Target, the bacterial exodeoxyribonuclease 7 small subunit: MKFEDGLKKLENIVKTLDDGKIPLDEALNLFKEGLALTKELSKRLDEIEKKVEILIKKEDDVIEKKPFLQEE

Starting antibody Fv: VH: QVQLVQSGAEVKKPGSSVKVSCKASGYTSDLLLMHWVRQAPGQGLEWMGVISLGDGETDYNQRFKGRVTITADESTSTAYMELSSLRSEDTAVYYCARSLALIPYFFYWGQGTLVTVSS VL: DIVMTQTPLSLSVTPGQPASISCRSSRSLLDDFNMNDLHWYLQKPGQSPQLLIYKASFQNIGVPDRFSGSGSGTDFTLKISRVEAEDVGVYYCSQSLEYPPTFGQGTKLEIK

Predicted starting complex, target first:
């Protein structure tokens, strides 16, 4: 499904945790879910980055390559 | 810490109504959902419905539609479940249970309220 | 409604031995991000249910390490590596993928 929907869910998780108003026990569960979602999104991001690099290699034109995604 | 404290046990006659309260102490938020789940003697758990404490929207299990009314009083952090036209089969322990919209499982439960329907 | 089926419905275990409870759903509980909306509760005698495992495999705070959840899609397992006397009660699986949330029939665990 869409990467953007996952990112939106992660943003809502982070906002809820940052608000600091939810009880610790619920915050820990939400934090663990956020970590799992971050892992999945990072995996999909790496897959997208590899596809973009392949496409750039196939172009006849010289295109300045910038990773759209995070640098490692 | 979050606690869900329910009203005391009730004995009712068939055809009457019961209203069970559930007071939440501690944390409050527009993101809270209060659920009602019942358990007949020796039986499993059955979800009855939910209210959103943020906007008062409700959703009911179709098995109870028309007999169950769930309300909330935000100023007292209290949810109510009213079950009408009681039958002997409605004898059960009634639980309130809390979730967040982002955490759709029941992390906090009330102590339960025994409702006995007998002639 | 999503039907949740537990096996066995009753389990008698010698203290210190492992126990395993199966839960099957009528539809996949796997969401778009590889998370399963499957949860496990324990109801000890005379008590309210308490959350043990959420999202199939995440242990709730305060739950002993001997409890673990596994599985994906339609087939899920709760394992207790070493049953203790305090583990007596009824175990329920539950789904929260869609309304109405539904529960399995329960598995009663006893010490023999």
């Amino acid at each position: 499904m869409k990467f953007e929907d996952g990112l939106k869910k992660l943003e809502n998780i982070v906002k809820t945790l940052d608000d600091g108003k939810i009880p610790l026990d619920e915050a820990l569960n939400l934090f663990k879910e956020g970590l799992a979602l971050t892992k999945e999104l990072s995996k999909r991001l790496d897959e997208i980055e590899k596809k973009v690099e392949i496409l750039i290699k196939k172009e006849d034109d010289v295109i300045e390559k910038k990773p759209f995604l995070q640098e490692e | 810490q979050v606690q869900l404290v329910q009203s005391g046990a009730e004995v009712k006659k068939p055809g009457s109504s019961v209203k069970v309260s559930c007071k939440a102490s501690g944390y409050t938020s527009d993101l809270l959902l209060m659920h009602w789940v019942r358990q007949a003697p020796g039986q499993g758990l059955e979800w009855m419905g939910v209210i959103s404490l943020g906007d008062g929207e409700t959703d009911y299990n179709q098995r109870f539609k028309g007999r169950v009314t769930i309300t909330a009083d935000e100023s007292t952090s209290t949810a109510y479940m009213e079950l009408s036209s009681l039958r002997s089969e409605d004898t059960a322990v009634y639980y309130c249970a809390r979730s967040l919209a982002l955490i759709p499982y029941f992390f906090y439960w009330g102590q339960g309220t025994l409702v006995t329907v007998s002639s | 409604d999503i039907v949740m089926t537990q096996t066995p419905l009753s389990l008698s275990v010698t203290p210190g031995q492992p126990a395993s409870i199966s839960c099957r759903s009528s539809r996949s509980l796997l969401d778009d991000f590889n998370m399963n909306d499957l949860h496990w509760y324990l109801q000890k005698p005379g008590q309210s249910p308490q959350l043990l495992i959420y999202k199939a495999s995440f242990q709730n705070i305060g739950v002993p390490d001997r409890f673990s959840g596994s599985g994906s899609g339609t087939d899920f397992t709760l394992k207790i590596s070493r049953v203790e006397a305090e583990d007596v009660g009824v175990y329920y699986c539950s789904q929260s993928l869609e309304y109405p949330p539904t529960f399995g029939q329960g598995t009663k665990l006893e010490i023999k």

The site is mostly helical. It combines an acidic and polar stretch (Asp25, Glu26, Asn29, Glu33) with hydrophobic side chains (Ile13, Leu30, Leu37, Leu41), basic residues (Lys9, Lys32, Arg44) and a loop from Lys21 to Pro23.

Binder residues carry H: for the heavy chain or L: for the light chain, and target residues have no prefix. Numbering runs sequentially along each chain. All structures and outcomes here are computed from models of the interface, not measured. Each candidate is compared with the baseline, the best design so far. At first this is the starting Fv, which cannot be placed reliably on the target.

What does H:Y108M + L:D32L do to the starting design?

Prediction: The pair is expected to reduce affinity and is dropped. It replaces a CDR-H3 aromatic ring and a CDR-L1 charge with aliphatic side chains. Neither design has a dependable binding mode, so contacts cannot explain the result.

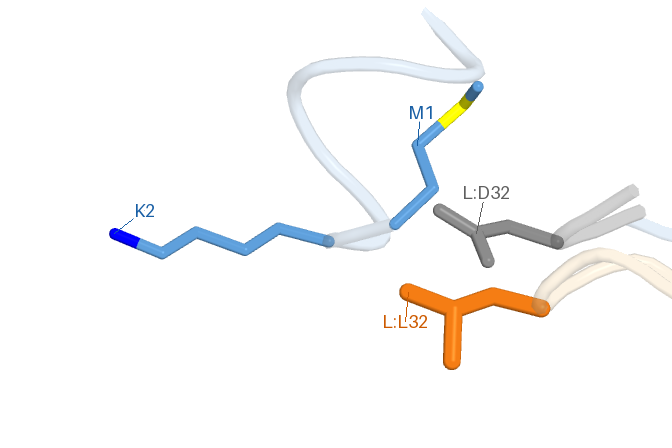
L:D32L with Met1 and Lys2; close-ups show the old side chain in gray, the new one in orange and target residues in blue. Each close-up shows one of several predicted models, with close polar atoms joined by dashes; the text follows the consensus of the predictions, so the two can differ.

How does L:N34T + L:N60Y fare?

Prediction: Reduced affinity is expected, so the baseline stays. With these CDR-L1 and CDR-L2 asparagines replaced, the antibody's placement remains too uncertain to interpret.

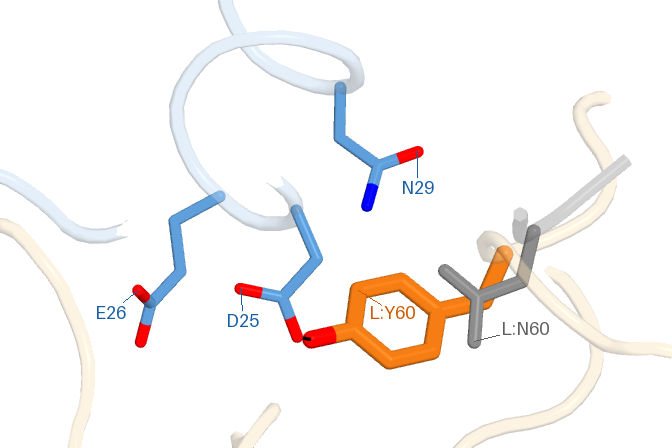
L:N60Y with Asp25, Glu26 and Asn29.

What follows from H:L31Q + H:A101K?

Prediction: This candidate is expected to enhance affinity and becomes the baseline. A defined binding mode emerges, yet H:Gln31 in CDR-H1 only grazes Thr16, and H:Lys101 in CDR-H3 has no consistent partner. A positive charge may suit the acidic site, but direct contacts do not explain the gain, and neither mutation can take sole credit.

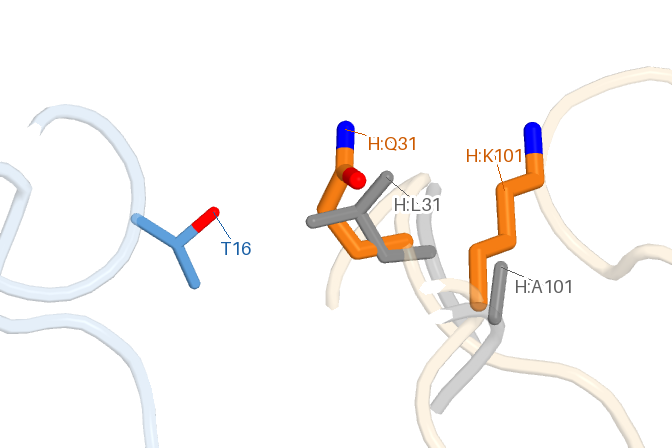
H:L31Q + H:A101K with Thr16.

What is the effect of L:Y54H?

Prediction: The mutation is expected to enhance affinity and is kept. At this framework position, tyrosine lies against Asn29 and Glu33 and hydrogen-bonds to Asn29. Histidine preserves those contacts and adds a hydrogen bond to Glu33. H:Tyr105 and L:Met35 also close in on Glu33, although L:Phe58 leaves Ala36. The smaller polar ring probably fits better around this glutamate.

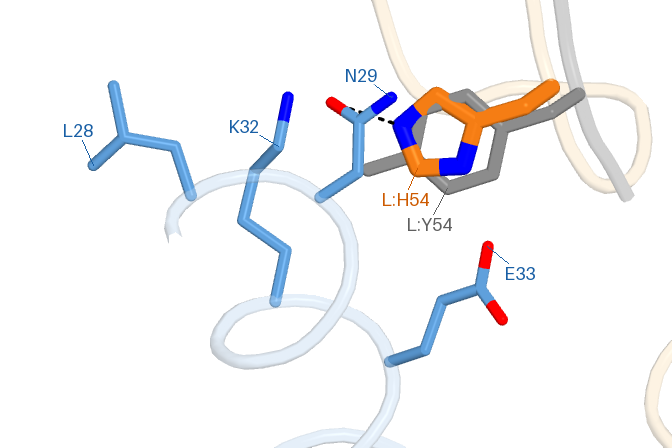
L:Y54H with Leu28, Asn29, Lys32 and Glu33.

How does H:F107N + L:D31N compare?

Prediction: Affinity is expected to stay about the same, and the baseline holds. In CDR-H3, H:Phe107 covers Asp25, Glu26 and Asn29, whereas asparagine reaches only Glu26. The CDR-L1 mutation loses a marginal contact with Lys9. A new hydrogen bond from H:Tyr108 to Asp25 may help offset the losses.

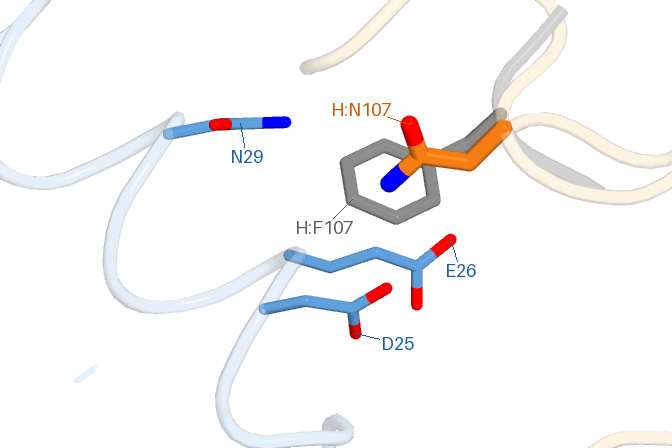
H:F107N with Asp25, Glu26 and Asn29.

What happens with H:L102T?

Prediction: Threonine is expected to reduce affinity, so leucine stays. H:Leu102 in CDR-H3 nestles against Asn12, Ile13 and Leu30, while threonine merely brushes Lys9 and Asn12. The shorter, more polar side chain seems unable to cover the hydrophobic patch formed by Ile13 and Leu30.

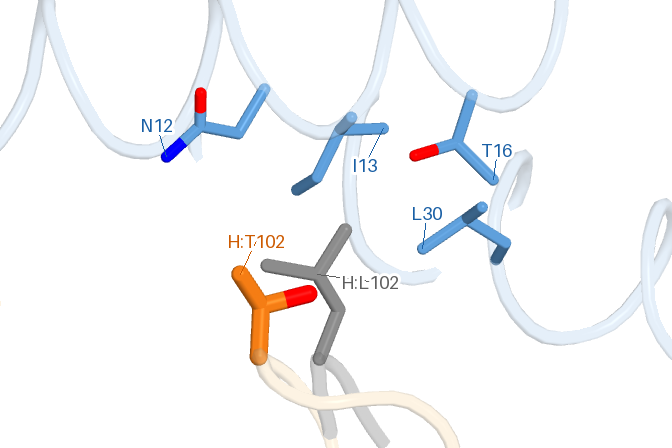
H:L102T with Asn12, Ile13, Thr16 and Leu30.

What does H:I103L + L:N60Q change?

Prediction: Enhanced affinity is expected, and both mutations join the baseline. In CDR-H3, H:Ile103 contacts only Leu30; leucine, which branches farther from the backbone, also reaches Glu26 and Asn29. L:Gln60 retains the asparagine's hydrogen bond to Asn29. New hydrogen bonds link H:Tyr105 to Asn29 and L:His54 to Lys32. The fit appears closer, though each mutation's share is unknown.

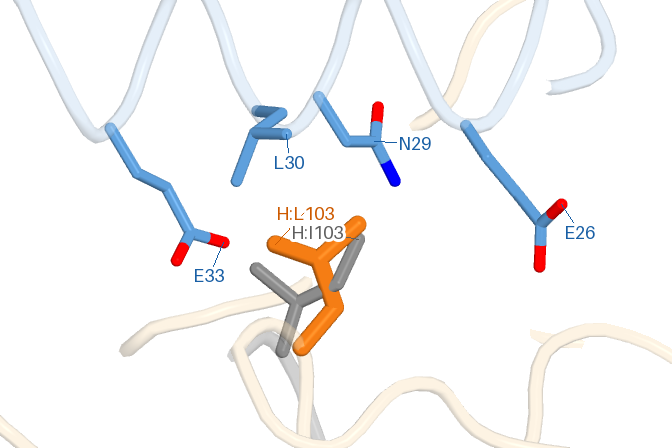
H:I103L with Glu26, Asn29, Leu30 and Glu33.

Where does L:H54Y + L:F58N lead?

Prediction: Little change in affinity is expected, and the pair is not adopted. Restoring tyrosine removes hydrogen bonds to Lys32 and Glu33, and L:Asn58 in CDR-L2 only skims Lys32, where phenylalanine rests. H:Tyr105 also loses Glu33. New contacts of H:Leu103 with Glu33 and L:Met35 with Leu37 may compensate.

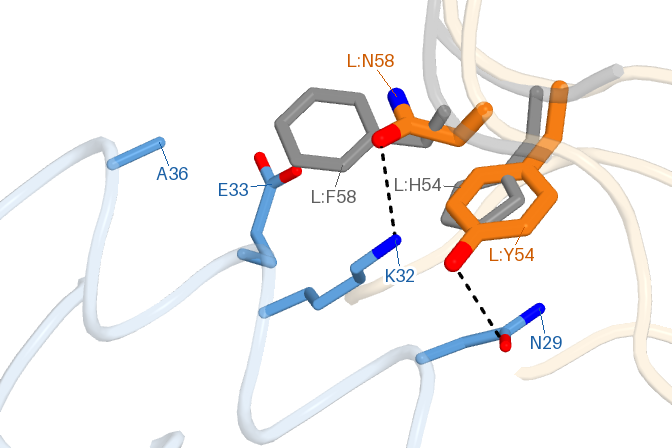
L:H54Y + L:F58N with Asn29, Lys32, Glu33 and Ala36.

How does the design respond to H:Y105H + H:Y108R?

Prediction: These CDR-H3 mutations are expected to reduce affinity sharply and are discarded. H:Tyr105 hydrogen-bonds to Asn29 and Glu33, but the shorter histidine bonds to Glu26 instead. H:Arg108 trades tyrosine's contact with Glu26 for a salt bridge to Asp25, while the bridge between H:Arg98 and Glu26 disappears. The new charge pair apparently cannot make up for the disrupted network.

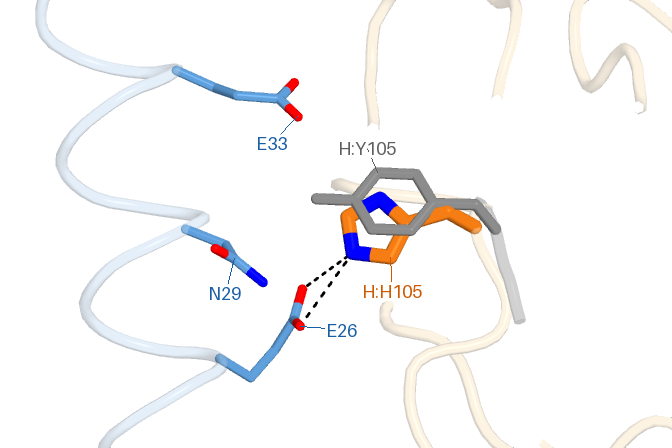
H:Y105H with Glu26, Asn29 and Glu33.

What comes of H:L102D + L:H54Y?

Prediction: The combination is expected to reduce affinity, leaving the baseline in place. H:Asp102 touches Lys9 and Ile13 but gives up leucine's contacts with Asn12 and Leu30. L:Tyr54 again lacks the hydrogen bonds to Lys32 and Glu33. Both losses plausibly contribute, in line with the single mutations at these positions.

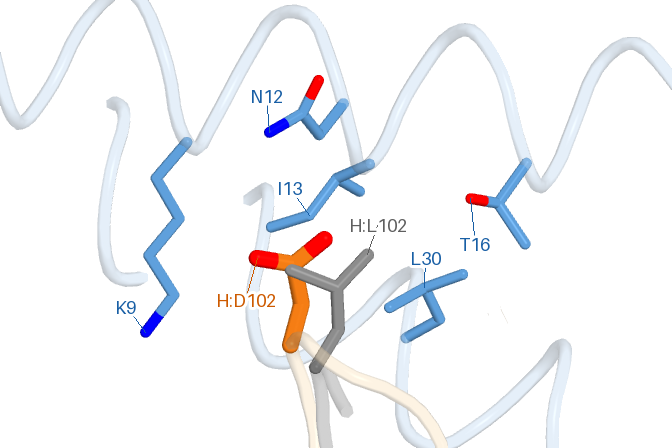
H:L102D with Lys9, Asn12, Ile13, Thr16 and Leu30.

How does H:L103H + L:D32F perform?

Prediction: Greatly reduced affinity is expected, and neither mutation is kept. In the baseline, H:Leu103 sits against Glu26, Asn29 and Leu30, and L:Asp32 makes a backbone hydrogen bond with Arg44. The candidate has no reliable placement. A polar ring beside Leu30 or a disturbed CDR-L1 could be responsible.

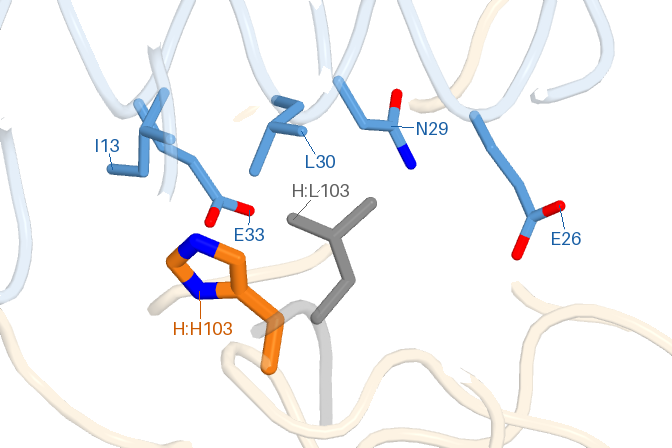
H:L103H with Ile13, Glu26, Asn29, Leu30 and Glu33.

What is the outcome of L:F33D + L:K55N?

Prediction: This pair is also expected to reduce affinity severely and is rejected. L:Phe33 in CDR-L1 lies across Asp5, Gly6, Leu37 and Leu41. L:Lys55 in CDR-L2 forms a salt bridge with Glu33, despite sitting near the like charge of Lys9. Without them the binding mode becomes uncertain, perhaps because hydrophobic cover and charge complementarity go together.

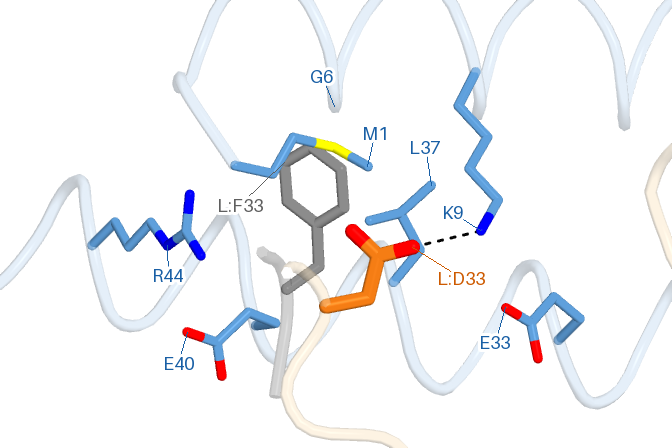
L:F33D with Met1, Gly6, Lys9, Glu33, Leu37, Glu40 and Arg44.

What does H:L103W do?

Prediction: Tryptophan is expected to reduce affinity by a wide margin, so leucine remains. The indole keeps Leu30, reaches Ile13 and hydrogen-bonds to Glu33, but abandons Glu26 and Asn29. Meanwhile H:Leu102 loses Leu30, and L:His54 loses its bond to Lys32. The bulky ring likely forces its neighbors into a poorer arrangement.

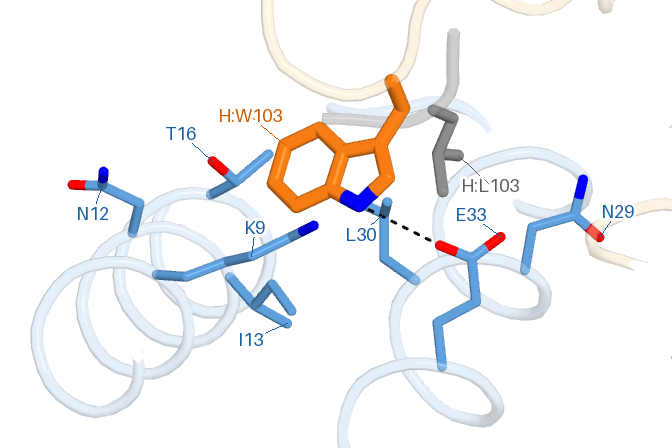
H:L103W with Lys9, Asn12, Ile13, Thr16, Asn29, Leu30 and Glu33.

How does H:F107P + L:F58R fare?

Prediction: Expected affinity is essentially unchanged, and the baseline stays. Proline keeps phenylalanine's contact with Glu26 but not Asn29. L:Arg58 still lies against Lys32 and adds a salt bridge to Glu33, while H:Tyr105 loses its hydrogen bonds to Asn29 and Glu33. Gains and losses seem to cancel.

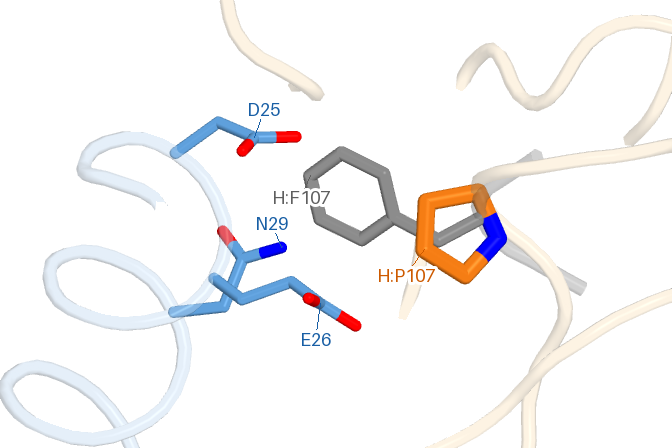
H:F107P with Asp25, Glu26 and Asn29.

What happens with H:L100N + H:F107M?

Prediction: Together they are expected to enhance affinity, and this candidate becomes the baseline. In CDR-H3, H:Leu100 simply rests against Glu26, whereas asparagine hydrogen-bonds to it, as H:Tyr108 now does too. Flexible H:Met107 retains the contacts with Glu26 and Asn29 and extends to Asp25. Giving the carboxylate polar partners while preserving nearby packing is a plausible explanation, although the mutations are not tested apart.

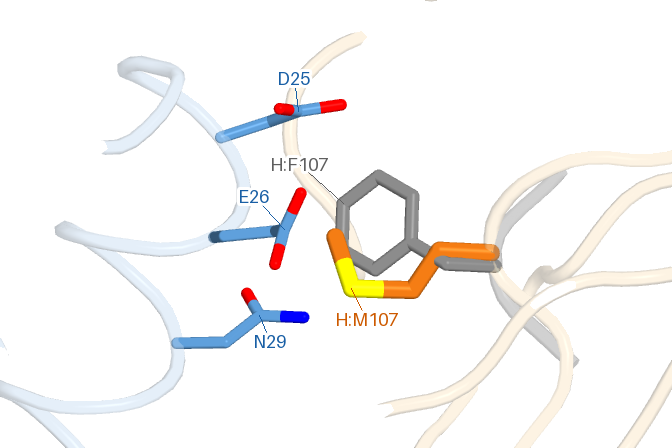
H:F107M with Asp25, Glu26 and Asn29.

What follows from H:L102D + L:F58N?

Prediction: A reduction in affinity is expected, so both are set aside. H:Asp102 gains a salt bridge to Lys9 and a hydrogen bond to Asn12, and keeps Ile13, but loses Leu30. L:Asn58 lets go of Lys32, and the bonds from H:Asn100 to Glu26 and H:Tyr105 to Glu33 vanish. The added polar contacts appear insufficient to cover these losses.

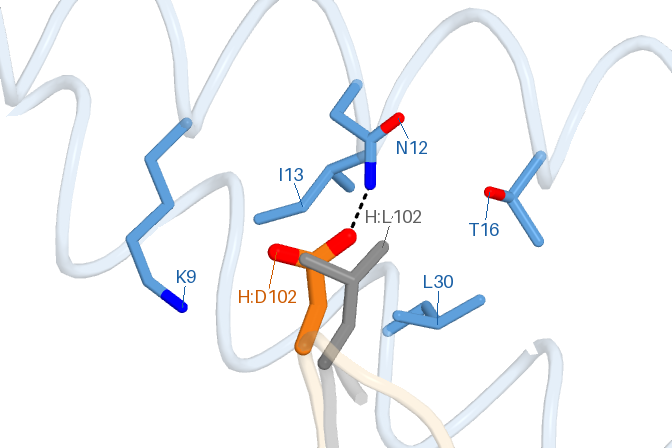
H:L102D with Lys9, Asn12, Ile13, Thr16 and Leu30.

How does H:M107T + L:F58N compare?

Prediction: This candidate is expected to reduce affinity and is not carried forward. Threonine scarcely reaches Asp25 and Glu26 and misses Asn29, all of which methionine covers. L:Asn58 maintains contact with Lys32, but H:Asn100 and H:Tyr105 lose their hydrogen bonds to the target. Since earlier candidates tolerate short residues at H:107, these wider losses may matter more than length alone.

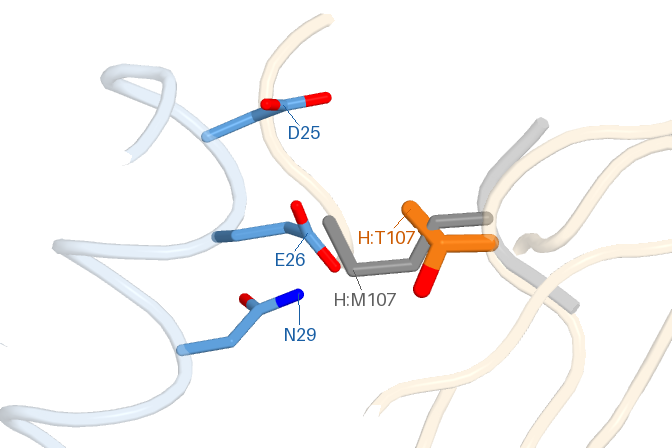
H:M107T with Asp25, Glu26 and Asn29.

What is the effect of L:Q59R?

Prediction: The mutation is expected to leave affinity much as it is, and glutamine stays. Either residue at this CDR-L2 position makes a backbone hydrogen bond with Lys32, which probably explains why the side chain matters little.

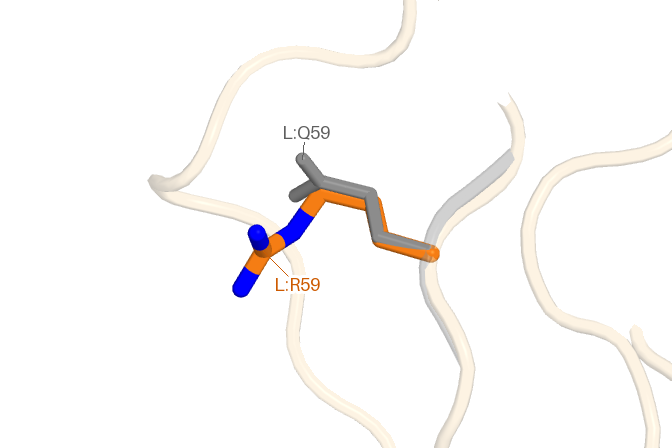
L:Q59R, with no target residue near enough to draw.

The best design overall carries H:L31Q + H:L100N + H:A101K + H:I103L + H:F107M + L:Y54H + L:N60Q. Together these are expected to enhance affinity greatly over the start, and the interface is modelled with confidence.

Its sequence: VH: QVQLVQSGAEVKKPGSSVKVSCKASGYTSDQLLMHWVRQAPGQGLEWMGVISLGDGETDYNQRFKGRVTITADESTSTAYMELSSLRSEDTAVYYCARSNKLLPYFMYWGQGTLVTVSS VL: DIVMTQTPLSLSVTPGQPASISCRSSRSLLDDFNMNDLHWYLQKPGQSPQLLIHKASFQQIGVPDRFSGSGSGTDFTLKISRVEAEDVGVYYCSQSLEYPPTFGQGTKLEIK

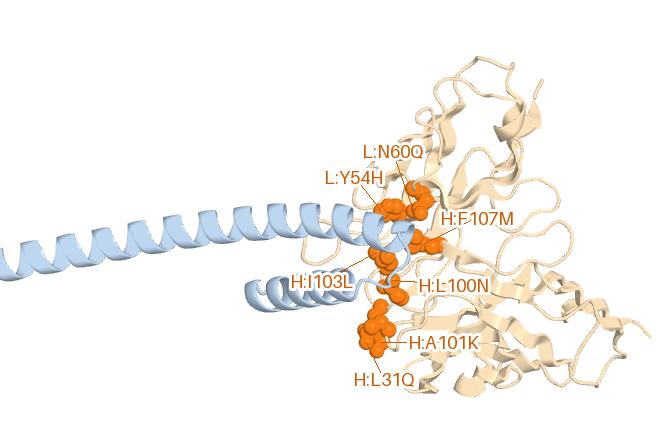
The final complex, with the target in pale blue, the binder in pale orange and side chains that differ from the start as orange spheres.

For this target, the predictions favor medium-sized hydrophobic side chains around Ile13 and Leu30, with leucine at both H:102 and H:103. The acidic stretch is best served by polar partners: H:Arg98, H:Asn100 and H:Tyr108 for Glu26, and H:Tyr105 and L:His54 for Asn29 and Glu33, supported by L:Gln60 and L:Lys55. The favored design also lays H:Met107 along Asp25, Glu26 and Asn29, and aromatic L:Phe33 over Leu37 and Leu41. The evidence is clearest for H:Leu102, H:Leu103 and L:His54, whose positions are probed by single mutations; the rest relies on paired mutations or modelled contacts.

The predictions argue against small polar or acidic residues at H:102, a bulky ring at H:103, and removing L:Phe33 and L:Lys55 together. They also favor preserving the existing polar network over adding a salt bridge, since the candidates that gain a bridge while losing H:Tyr105's bond to Glu33 show no expected gain in affinity.